# Antibody design against UPF0237 protein GT601_13760

Target, from Acidaminobacter sp. (possibly a single domain): MGAIQLKAVITVLGKDRPGIIAKIATALYEREVNIDDISQTIMQGLFTMVMIVDLGKLNTNIEELQAKMQEVENELGMQIRVKREEVFTAMHQI

Starting antibody Fv: VH: QVQLLESGGKLVKPGGSLRLSCAASGFTFSSSYMIWIRQAPGKGLEWISYINPDGDEKIYADSLMGRFTISRDNAKNSLYLQMNSLRTEDTAVYYCARYGFTIDKENGQIEIYMHWGQGTLVTVSS VL: DIVMTQSPLSLPVTPGEPASISCRSSQSGLFLLLFILLEWYLQKPGQSPQLLIYLGSNRASGVPDRFSGSGSGTDFTLKISRVEAEDAGVYYCMQLHNSRLTFGGGTKVEIK

Modelled complex:
Amino acid sequence: MGAIQLKAVITVLGKDRPGIIAKIATALYEREVNIDDISQTIMQGLFTMVMIVDLGKLNTNIEELQAKMQEVENELGMQIRVKREEVFTAMHQI
Amino acid sequence: QVQLLESGGKLVKPGGSLRLSCAASGFTFSSSYMIWIRQAPGKGLEWISYINPDGDEKIYADSLMGRFTISRDNAKNSLYLQMNSLRTEDTAVYYCARYGFTIDKENGQIEIYMHWGQGTLVTVSS
Amino acid sequence: DIVMTQSPLSLPVTPGEPASISCRSSQSGLFLLLFILLEWYLQKPGQSPQLLIYLGSNRASGVPDRFSGSGSGTDFTLKISRVEAEDAGVYYCMQLHNSRLTFGGGTKVEIK
């Protein structure tokens, strides 16, 4: 385990429906990704969720994780984005 | 073309009741989320209430203290606001609004839209 | 309860100059979620409000690219890069939370 903890931000937006969190959490579990923080709400039928995840034990690479999330996005009809924490820090000023 | 037309605003005495209506056209009303928002003369916007497409989820601003009831009739493309125990501070233009979103099938991009009516004036005065 | 605090209350601007409007949310939580729950509205004189910015930084259909939204922590900013006469009106920030909508107090932009 390195001295620097690797993190990513996952955003999930779309029509509220059953199984959203379960599908995403399963994909993360299979890749040994821990969920450090999760916050979600529904905005007039729009499911809205932000997750902070720990990539320190990721058993693949961020590109594969992004590809898996794109697969989940297509299956659920949702917008799912995975960004590394350094990108999240740069967005601090948007 | 999306159109929302509020009606029923008039002068009422404190303690009175009034029912507002909003006639909708140009979109599928029965699948739309609907909102009431008011604006007191010379003041800002204040959200009042929200109702989901089926009409079984209704949420109100806490400041209303249970005095207002939102409802809809999907067969008539109409939204309603029943206002009871009216107070002078309820004097405002009342707007009907439609909130929604679309998701692009190719790239998952989300577009949010909000449509407003012209408003109807409610005056609560002795 | 969420409170949205806008500043300034009034902003006189010379045409062609930039404008910046601030909004602060009292809601705590993850910054990115608070940001994507933020919208900006413009009410032009004599008109109903219209949506300008949604999901923190996305421009609504037909809104010119001189409008941009940004944020840091619980502080959010609407910028107009070059103000035009048609931009006059009252600007409101709004944050969604659990199907509730909370508007800021508004900022009146006046063309000098």
């Amino acid at each position: 385990m390195g001295a620097i903890q690797l993190k990513a931000v996952i955003t999930v937006l779309g029509k509220d429906r059953p199984g959203i969190i379960a599908k995403i959490a399963t994909a993360l579990y299979e890749r040994e990704v821990n969920i450090d923080d999760i916050s979600q709400t529904i905005m007039q039928g729009l499911f809205t969720m932000v997750m902070i995840v720990d990539l320190g034990k990721l058993n693949t690479n961020i590109e594969e994780l992004q590809a898996k999330m794109q697969e989940v996005e297509n299956e659920l009809g949702m917008q799912i984005r995975v960004k590394r924490e350094e990108v999240f820090t740069a967005m601090h000023q948007i | 073309q999306v159109q929302l037309l509020e009606s029923g605003g008039k002068l009422v005495k404190p303690g009175g009741s009034l029912r507002l209506s909003c006639a909708a056209s140009g979109f599928t009303f029965s699948s739309s989320y609907m909102i009431w928002i008011r604006q007191a003369p010379g003041k800002g916007l204040e959200w009042i209430s929200y109702i989901n497409p089926d009409g079984d989820e209704k949420i109100y601003a806490d400041s209303l203290m249970g005095r207002f009831t939102i409802s809809r009739d999907n067969a008539k493309n109409s939204l309603y606001l029943q206002m009871n125990s009216l107070r002078t501070e309820d004097t405002a233009v009342y707007y009907c609004a439609r909130y929604g979103f679309t998701i692009d099938k190719e790239n998952g991009q989300i577009e949010i839209y909000m449509h407003w009516g012209q408003g109807t004036l409610v005056t609560v005065s002795s | 309860d969420i409170v949205m605090t806008q500043s300034p209350l009034s902003l006189p601007v010379t045409p062609g100059e930039p404008a910046s409007i601030s909004c602060r949310s009292s809601q705590s939580g993850l910054f990115l979620l608070l940001f994507i729950l933020l919208e900006w509205y413009l009410q032009k004189p004599g008109q109903s409000p219209q949506l300008l910015i949604y999901l923190g930084s996305n421009r609504a259909s037909g809104v010119p690219d001189r409008f941009s939204g940004s944020g840091s922590g619980t502080d959010f900013t609407l910028k107009i890069s070059r103000v035009e006469a048609e931009d006059a009106g009252v600007y409101y920030c709004m944050q969604l939370h659990n199907s509730r909508l909370t508007f800021g107090g508004g900022t009146k932009v006046e063309i000098k």

Numbering runs sequentially along each chain. Binder residues are labelled heavy or light; all others are the target's. All structures and outcomes here are computed, and none is measured.

At the start, light-chain leucines and an isoleucine cover target strands bearing Thr11, Leu13, Ser39, Thr48 and Val50. Heavy-chain aromatics gather around the Gln44 loop, while CDR-H3 reaches Gln79 and Arg81. Each candidate is made from, and compared with, the best design so far, called the template.

## The Gln44 loop and its surroundings

Q: What is the predicted net effect on binding of heavy p.Phe101Ile + light p.Leu30Ile + light p.Leu101Val?

A: A net loss, so the template stays. In CDR-H3, heavy Phe101 lies against Gly14, Lys15, Gly45 and Leu46, whereas isoleucine keeps only Leu46. Light Ile30 retains Asp37, Ser39 and Val50, and light 101 still only grazes Gln44. Losing the broad ring is the likeliest cause, though the swaps are not tested separately.

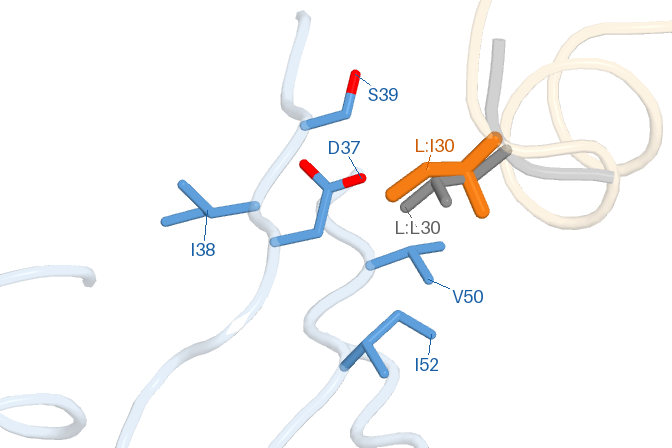
Light p.Leu30Ile near target Asp37, Ser39 and Val50, with the old side chain gray, the new one orange and target residues blue. Here and below, any dashes link polar atoms that lie close in one sampled model; some don't hold up in repeat predictions, and the text doesn't count them.

Q: Might heavy p.Tyr99Ser be expected to bind more poorly?

A: No; it should bind better, and it becomes the template. This CDR-H3 tyrosine rests against Gln44, while serine hydrogen-bonds to it. A short side chain seems to place its hydroxyl well for the glutamine's polar amide.

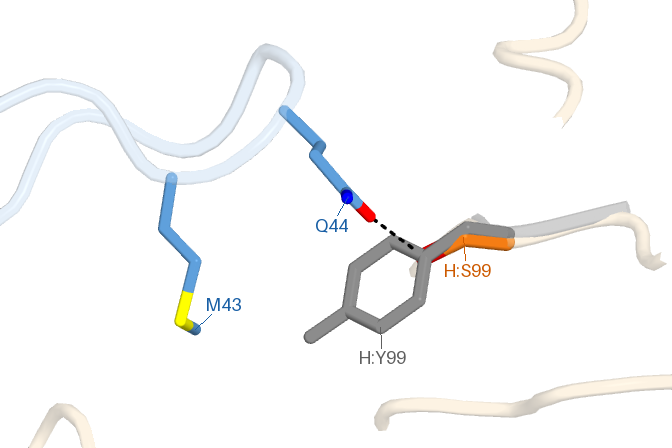
Heavy p.Tyr99Ser beside target Met43 and Gln44.

## The Glu73–Gln79 edge and the strand face

Q: If we swap in heavy p.Gly108Asn, does the modelled hold on the target change?

A: Yes, it is predicted to hold better, and the swap is kept. Glycine in CDR-H3 offers only a backbone hydrogen bond to Gln79. Asparagine preserves that, hydrogen-bonds to the helix residues Glu73 and Asn74, and nestles against Glu73, Met78 and Gln79. Heavy Gln109 also bonds to Gln79, while heavy Ile112 leaves Leu46. Reaching this polar edge probably explains the gain.

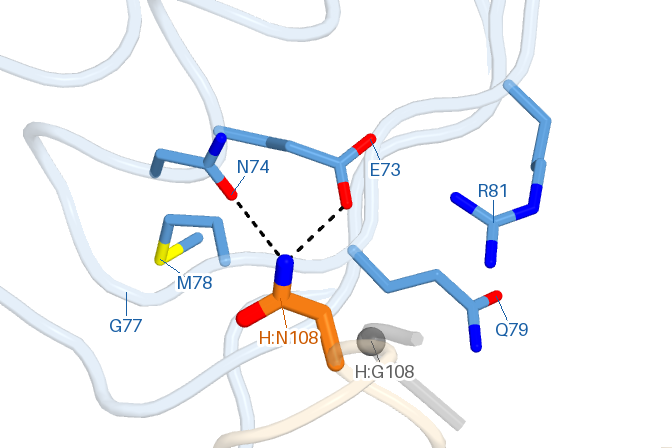
Heavy p.Gly108Asn with target Glu73, Asn74, Met78 and Gln79.

Q: In which direction is light p.Leu33Ile predicted to shift affinity?

A: Neither; affinity is likely unchanged, and leucine stays. Both isomers sit in CDR-L1 against Ser39, Thr48 and Val50. Light Ile36 gains Leu13 as light Leu30 loses Ser39 and Val50, which looks like an even trade.

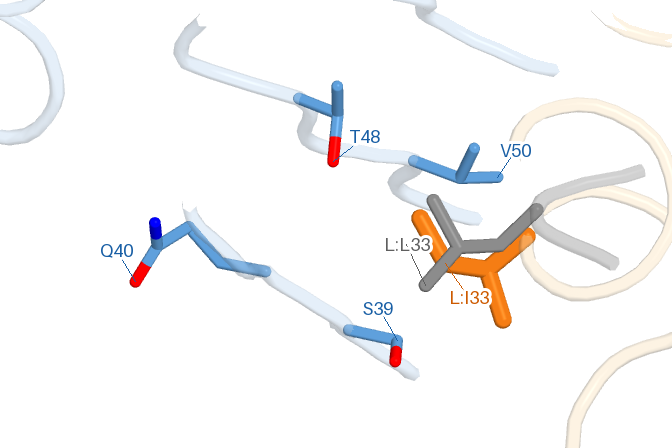
Light p.Leu33Ile over target Ser39, Thr48 and Val50.

Q: What net effect on binding is computed for heavy p.Asn108His + light p.Leu30His + light p.Leu96Asn?

A: Essentially none, so nothing carries forward. Heavy His108 still bonds to Glu73 and adds contact with Gly77, but merely touches Asn74. Light His30 keeps Ile52 and gives up Ser39 and Val50. In CDR-L3, light Asn96 stays on Met43 and bonds to Gln44, while light Asn98 and Ser99 gain bonds to Thr41 and Ile42. Heavy Ser99 and Gln109 lose their hydrogen bonds. Gains and losses may cancel.

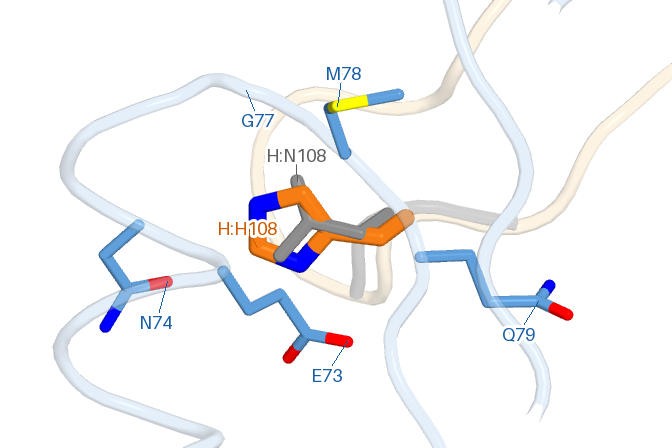
Heavy p.Asn108His with target Glu73, Asn74, Gly77 and Gln79.

Q: Might heavy p.Ile103Gly be expected to weaken binding?

A: Yes, poorer binding is expected, and isoleucine stays. It touches Gly14, whereas glycine makes no lasting contact. Further along CDR-H3, heavy Asn108 and Gln109 both let go of Gln79. This suggests that a side chain at heavy 103 helps brace the loop, and that flexible glycine loosens it.

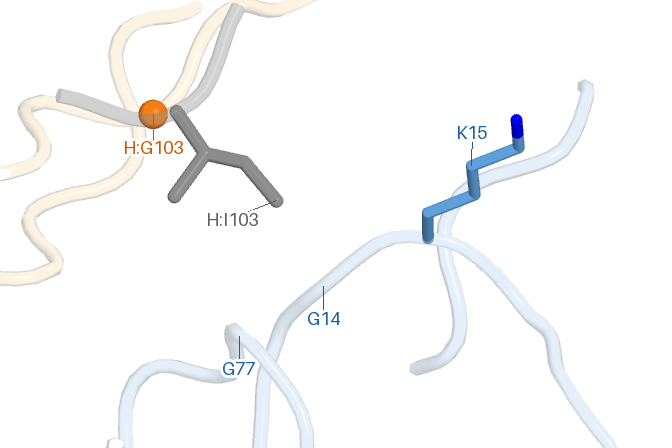
Heavy p.Ile103Gly near target Gly14, Lys15 and Gly77.

Q: With heavy p.Asn108Ile + light p.Phe31Leu + light p.Leu37Ile swapped in, is the predicted hold any different?

A: Yes, the model loses hold, and the template stands. Heavy Ile108 fills the same site and keeps the backbone bond to Gln79, but its side chain cannot hydrogen-bond to Glu73 or Asn74. Light 31 loses a faint contact with His92, light Ile37 keeps Met43 but drops Thr41, and light Leu33 leaves Thr48. Either the lost polar bonds or the thinner strand packing could be responsible.

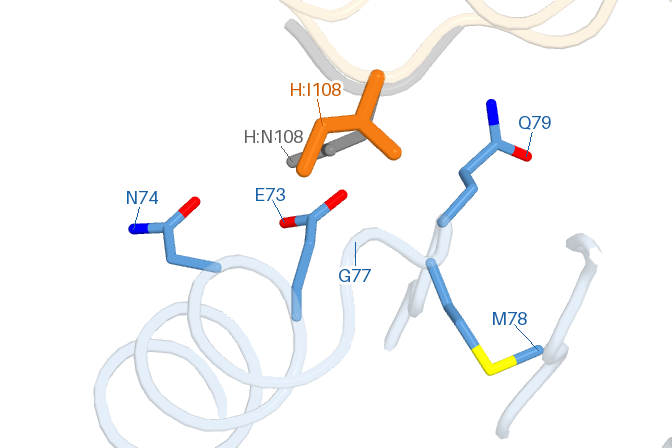
Heavy p.Asn108Ile against target Glu73, Asn74, Met78 and Gln79.

Q: Which way should heavy p.Gln109Lys move predicted affinity?

A: Neither way; it likely stays about the same, and glutamine remains. The hydrogen bond from this CDR-H3 position to Gln79 gives way to a glancing contact, so that bond apparently contributes little.

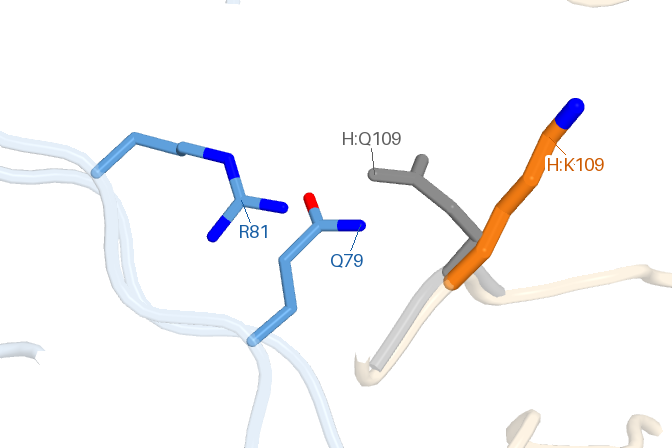
Heavy p.Gln109Lys near target Gln79 and Arg81.

Q: What is the expected net effect on binding of heavy p.Ile103Val + heavy p.Asn108Lys + light p.Leu30Ile?

A: A net gain, and all three swaps enter the template. Heavy Lys108 lies along Glu73, Gly77, Met78 and Gln79, keeping hydrogen bonds to Asn74 and Gln79 but not Glu73. Its positive charge may still suit that acidic neighbour. Light Ile30 adds Asp37 to Ser39, Val50 and Ile52, and light Ile36 gains Leu13. Heavy Val103 only skims Gly14, Lys15 and Gly77, and heavy Gln109 loses its bond. No single swap can be credited.

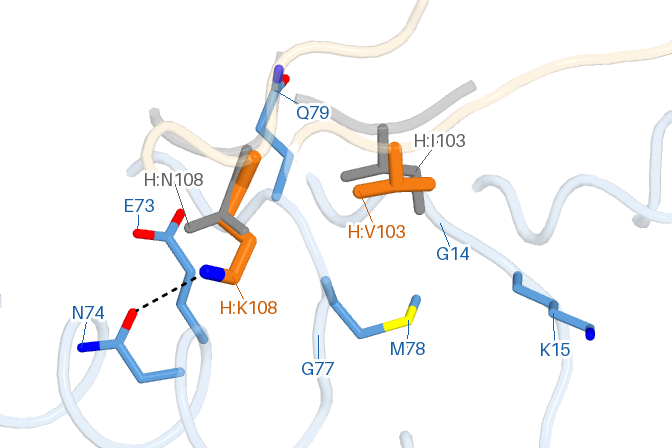
Heavy p.Asn108Lys + heavy p.Ile103Val with target Gly14, Glu73, Asn74 and Gln79.

## CDR-H1 at the Gln44 loop

Q: Might heavy p.Tyr33Thr be expected to bind less well?

A: Yes, weaker binding is predicted, so tyrosine stays. Its ring spans Gln44 and Gly45, while threonine reaches only Gln44. Glycine leaves the target backbone exposed, and a flat ring probably covers it better than a short branch can.

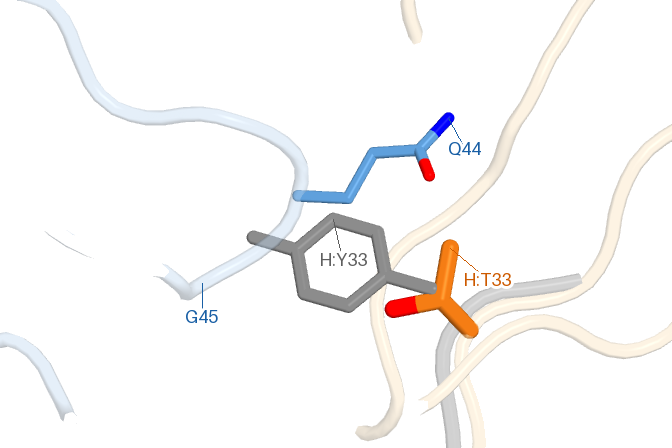
Heavy p.Tyr33Thr beside target Gln44 and Gly45.

Q: If we swap in heavy p.Ile35His, does the computed hold differ?

A: Not really; it is predicted to be much as before, and the swap is dropped. Histidine presses against Gln44, which isoleucine hardly reaches, but heavy Lys108 loses its bond to Asn74. The changes may offset each other.

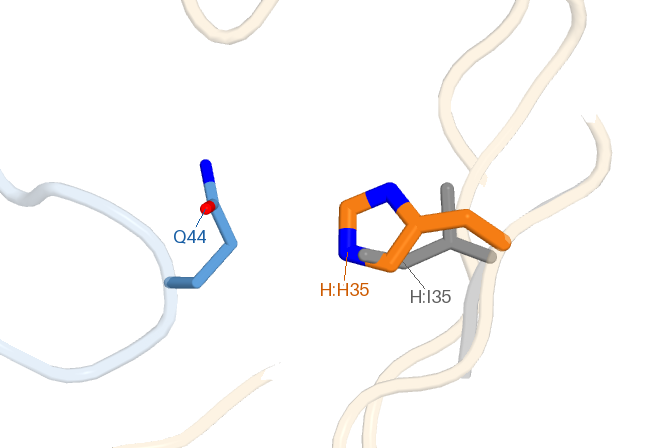
Heavy p.Ile35His beside target Gln44.

## The target's C-terminal end and the CDR-H3 contacts

Q: In which direction is light p.Phe31Asn expected to shift affinity?

A: Neither; predicted affinity is similar, and the template is unchanged. This CDR-L1 phenylalanine only brushes Thr89, Ala90 and Gln93. Asparagine settles against Ile94, while light Ile36 loses Leu13. The position seems peripheral enough to accept very different chemistry.

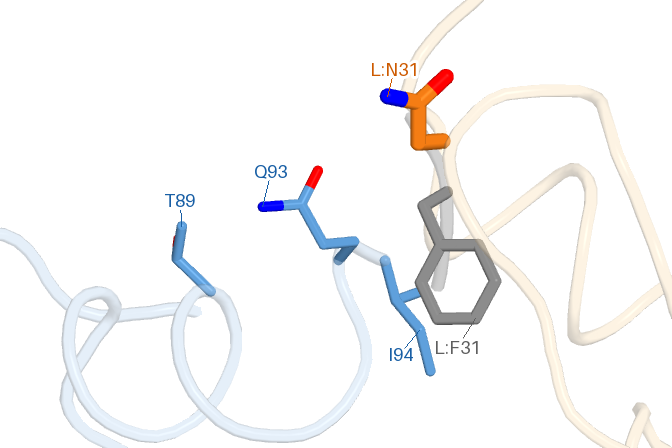
Light p.Phe31Asn near target Thr89, Gln93 and Ile94.

Q: What net effect on binding is predicted for heavy p.Ser99Glu + heavy p.Ile112Leu + light p.Ile30Val?

A: A net loss, so none is kept. Heavy Glu99 still hydrogen-bonds to Gln44 and now leans on it too, bringing bulk and charge. Heavy Leu112, in CDR-H3, loses a marginal contact with Leu46. The shorter light Val30 trades Asp37 and Ile52 for Ala90, and light Ile36 leaves Leu13. Either the charge at heavy 99 or the reduced strand coverage might be to blame.

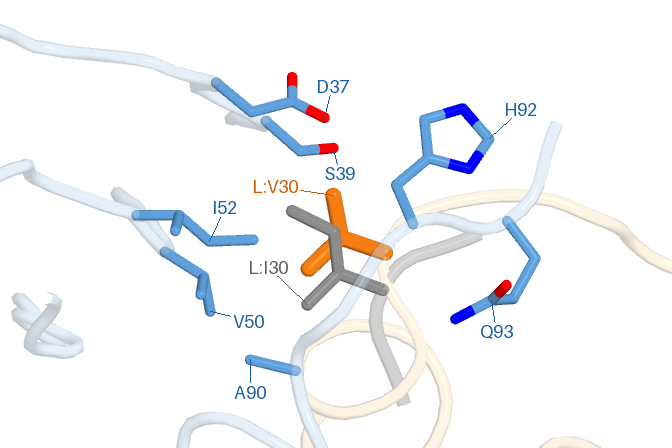
Light p.Ile30Val with target Asp37, Val50, Ile52 and Ala90.

Q: Might heavy p.Ser99Gln be expected to bind more poorly?

A: Yes, poorer binding is expected, and serine stays. Glutamine touches Gln44 without forming serine's hydrogen bond. Taken with tyrosine and glutamate, this suggests that the site favors a small polar side chain, and that polarity alone is not enough.

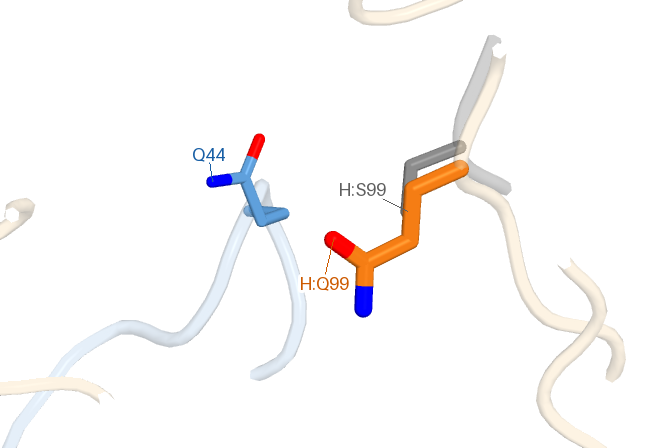
Heavy p.Ser99Gln beside target Gln44.

Q: If we swap in heavy p.Gln109Tyr, does the modelled hold change?

A: Yes, it is predicted to lose hold, and glutamine stays. Glutamine sits at the fringe of Gln79 and Arg81, tyrosine only grazes Gln79, and heavy Lys108 loses Gly77. These small changes do not clearly explain the result, though the ring may disturb the loop.

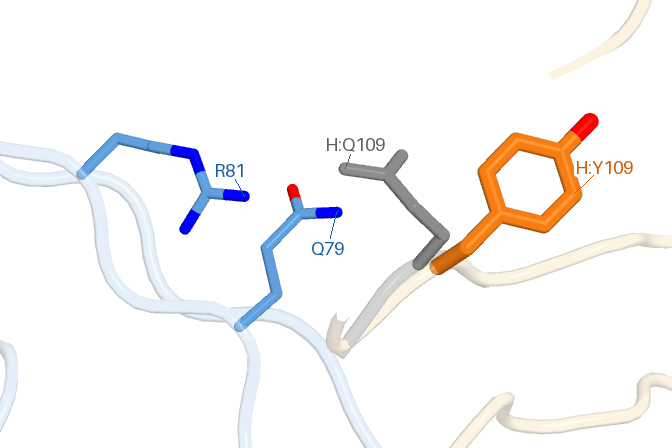
Heavy p.Gln109Tyr near target Gln79 and Arg81.

## The resulting design

The best design carries heavy p.Tyr99Ser + heavy p.Ile103Val + heavy p.Gly108Lys + light p.Leu30Ile. It is predicted to bind far better than the start, with a confidently modelled interface.

Its sequence is: VH: QVQLLESGGKLVKPGGSLRLSCAASGFTFSSSYMIWIRQAPGKGLEWISYINPDGDEKIYADSLMGRFTISRDNAKNSLYLQMNSLRTEDTAVYYCARSGFTVDKENKQIEIYMHWGQGTLVTVSS VL: DIVMTQSPLSLPVTPGEPASISCRSSQSGIFLLLFILLEWYLQKPGQSPQLLIYLGSNRASGVPDRFSGSGSGTDFTLKISRVEAEDAGVYYCMQLHNSRLTFGGGTKVEIK

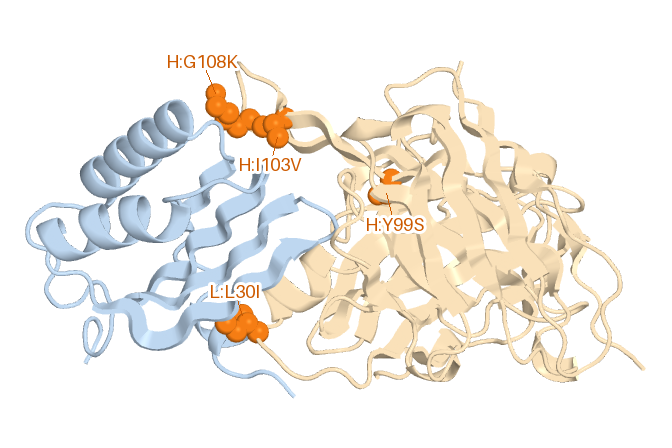
The whole final complex, with the target pale blue, the binder pale orange and side chains that differ from the start as orange spheres.

## What this target wants

Around the Gln44 loop, the predictions favor aromatic cover from heavy Tyr33 and probably heavy Phe101, with heavy Tyr50 alongside. Heavy 99 does best as a small hydrogen-bonding serine.

At the Glu73–Gln79 edge, they favor a polar side chain at heavy 108, such as asparagine or lysine, that reaches Asn74 while the backbone bonds to Gln79. Isoleucine or valine at heavy 103 appears to support this loop.

Across the strands, the modelled interface rests on aliphatic side chains: light Ile30, Leu32, Leu33, Ile36, Leu37, Leu55 and Leu96, plus heavy Ile110. Several are never varied, so their role is inferred from contacts alone. Light 31 and heavy 35 show some tolerance.

The predictions argue against larger residues at heavy 99, glycine at heavy 103, threonine at heavy 33 and tyrosine at heavy 109. Less certainly, because other swaps come with them, they also disfavor isoleucine at heavy 101 or 108 and valine at light 30.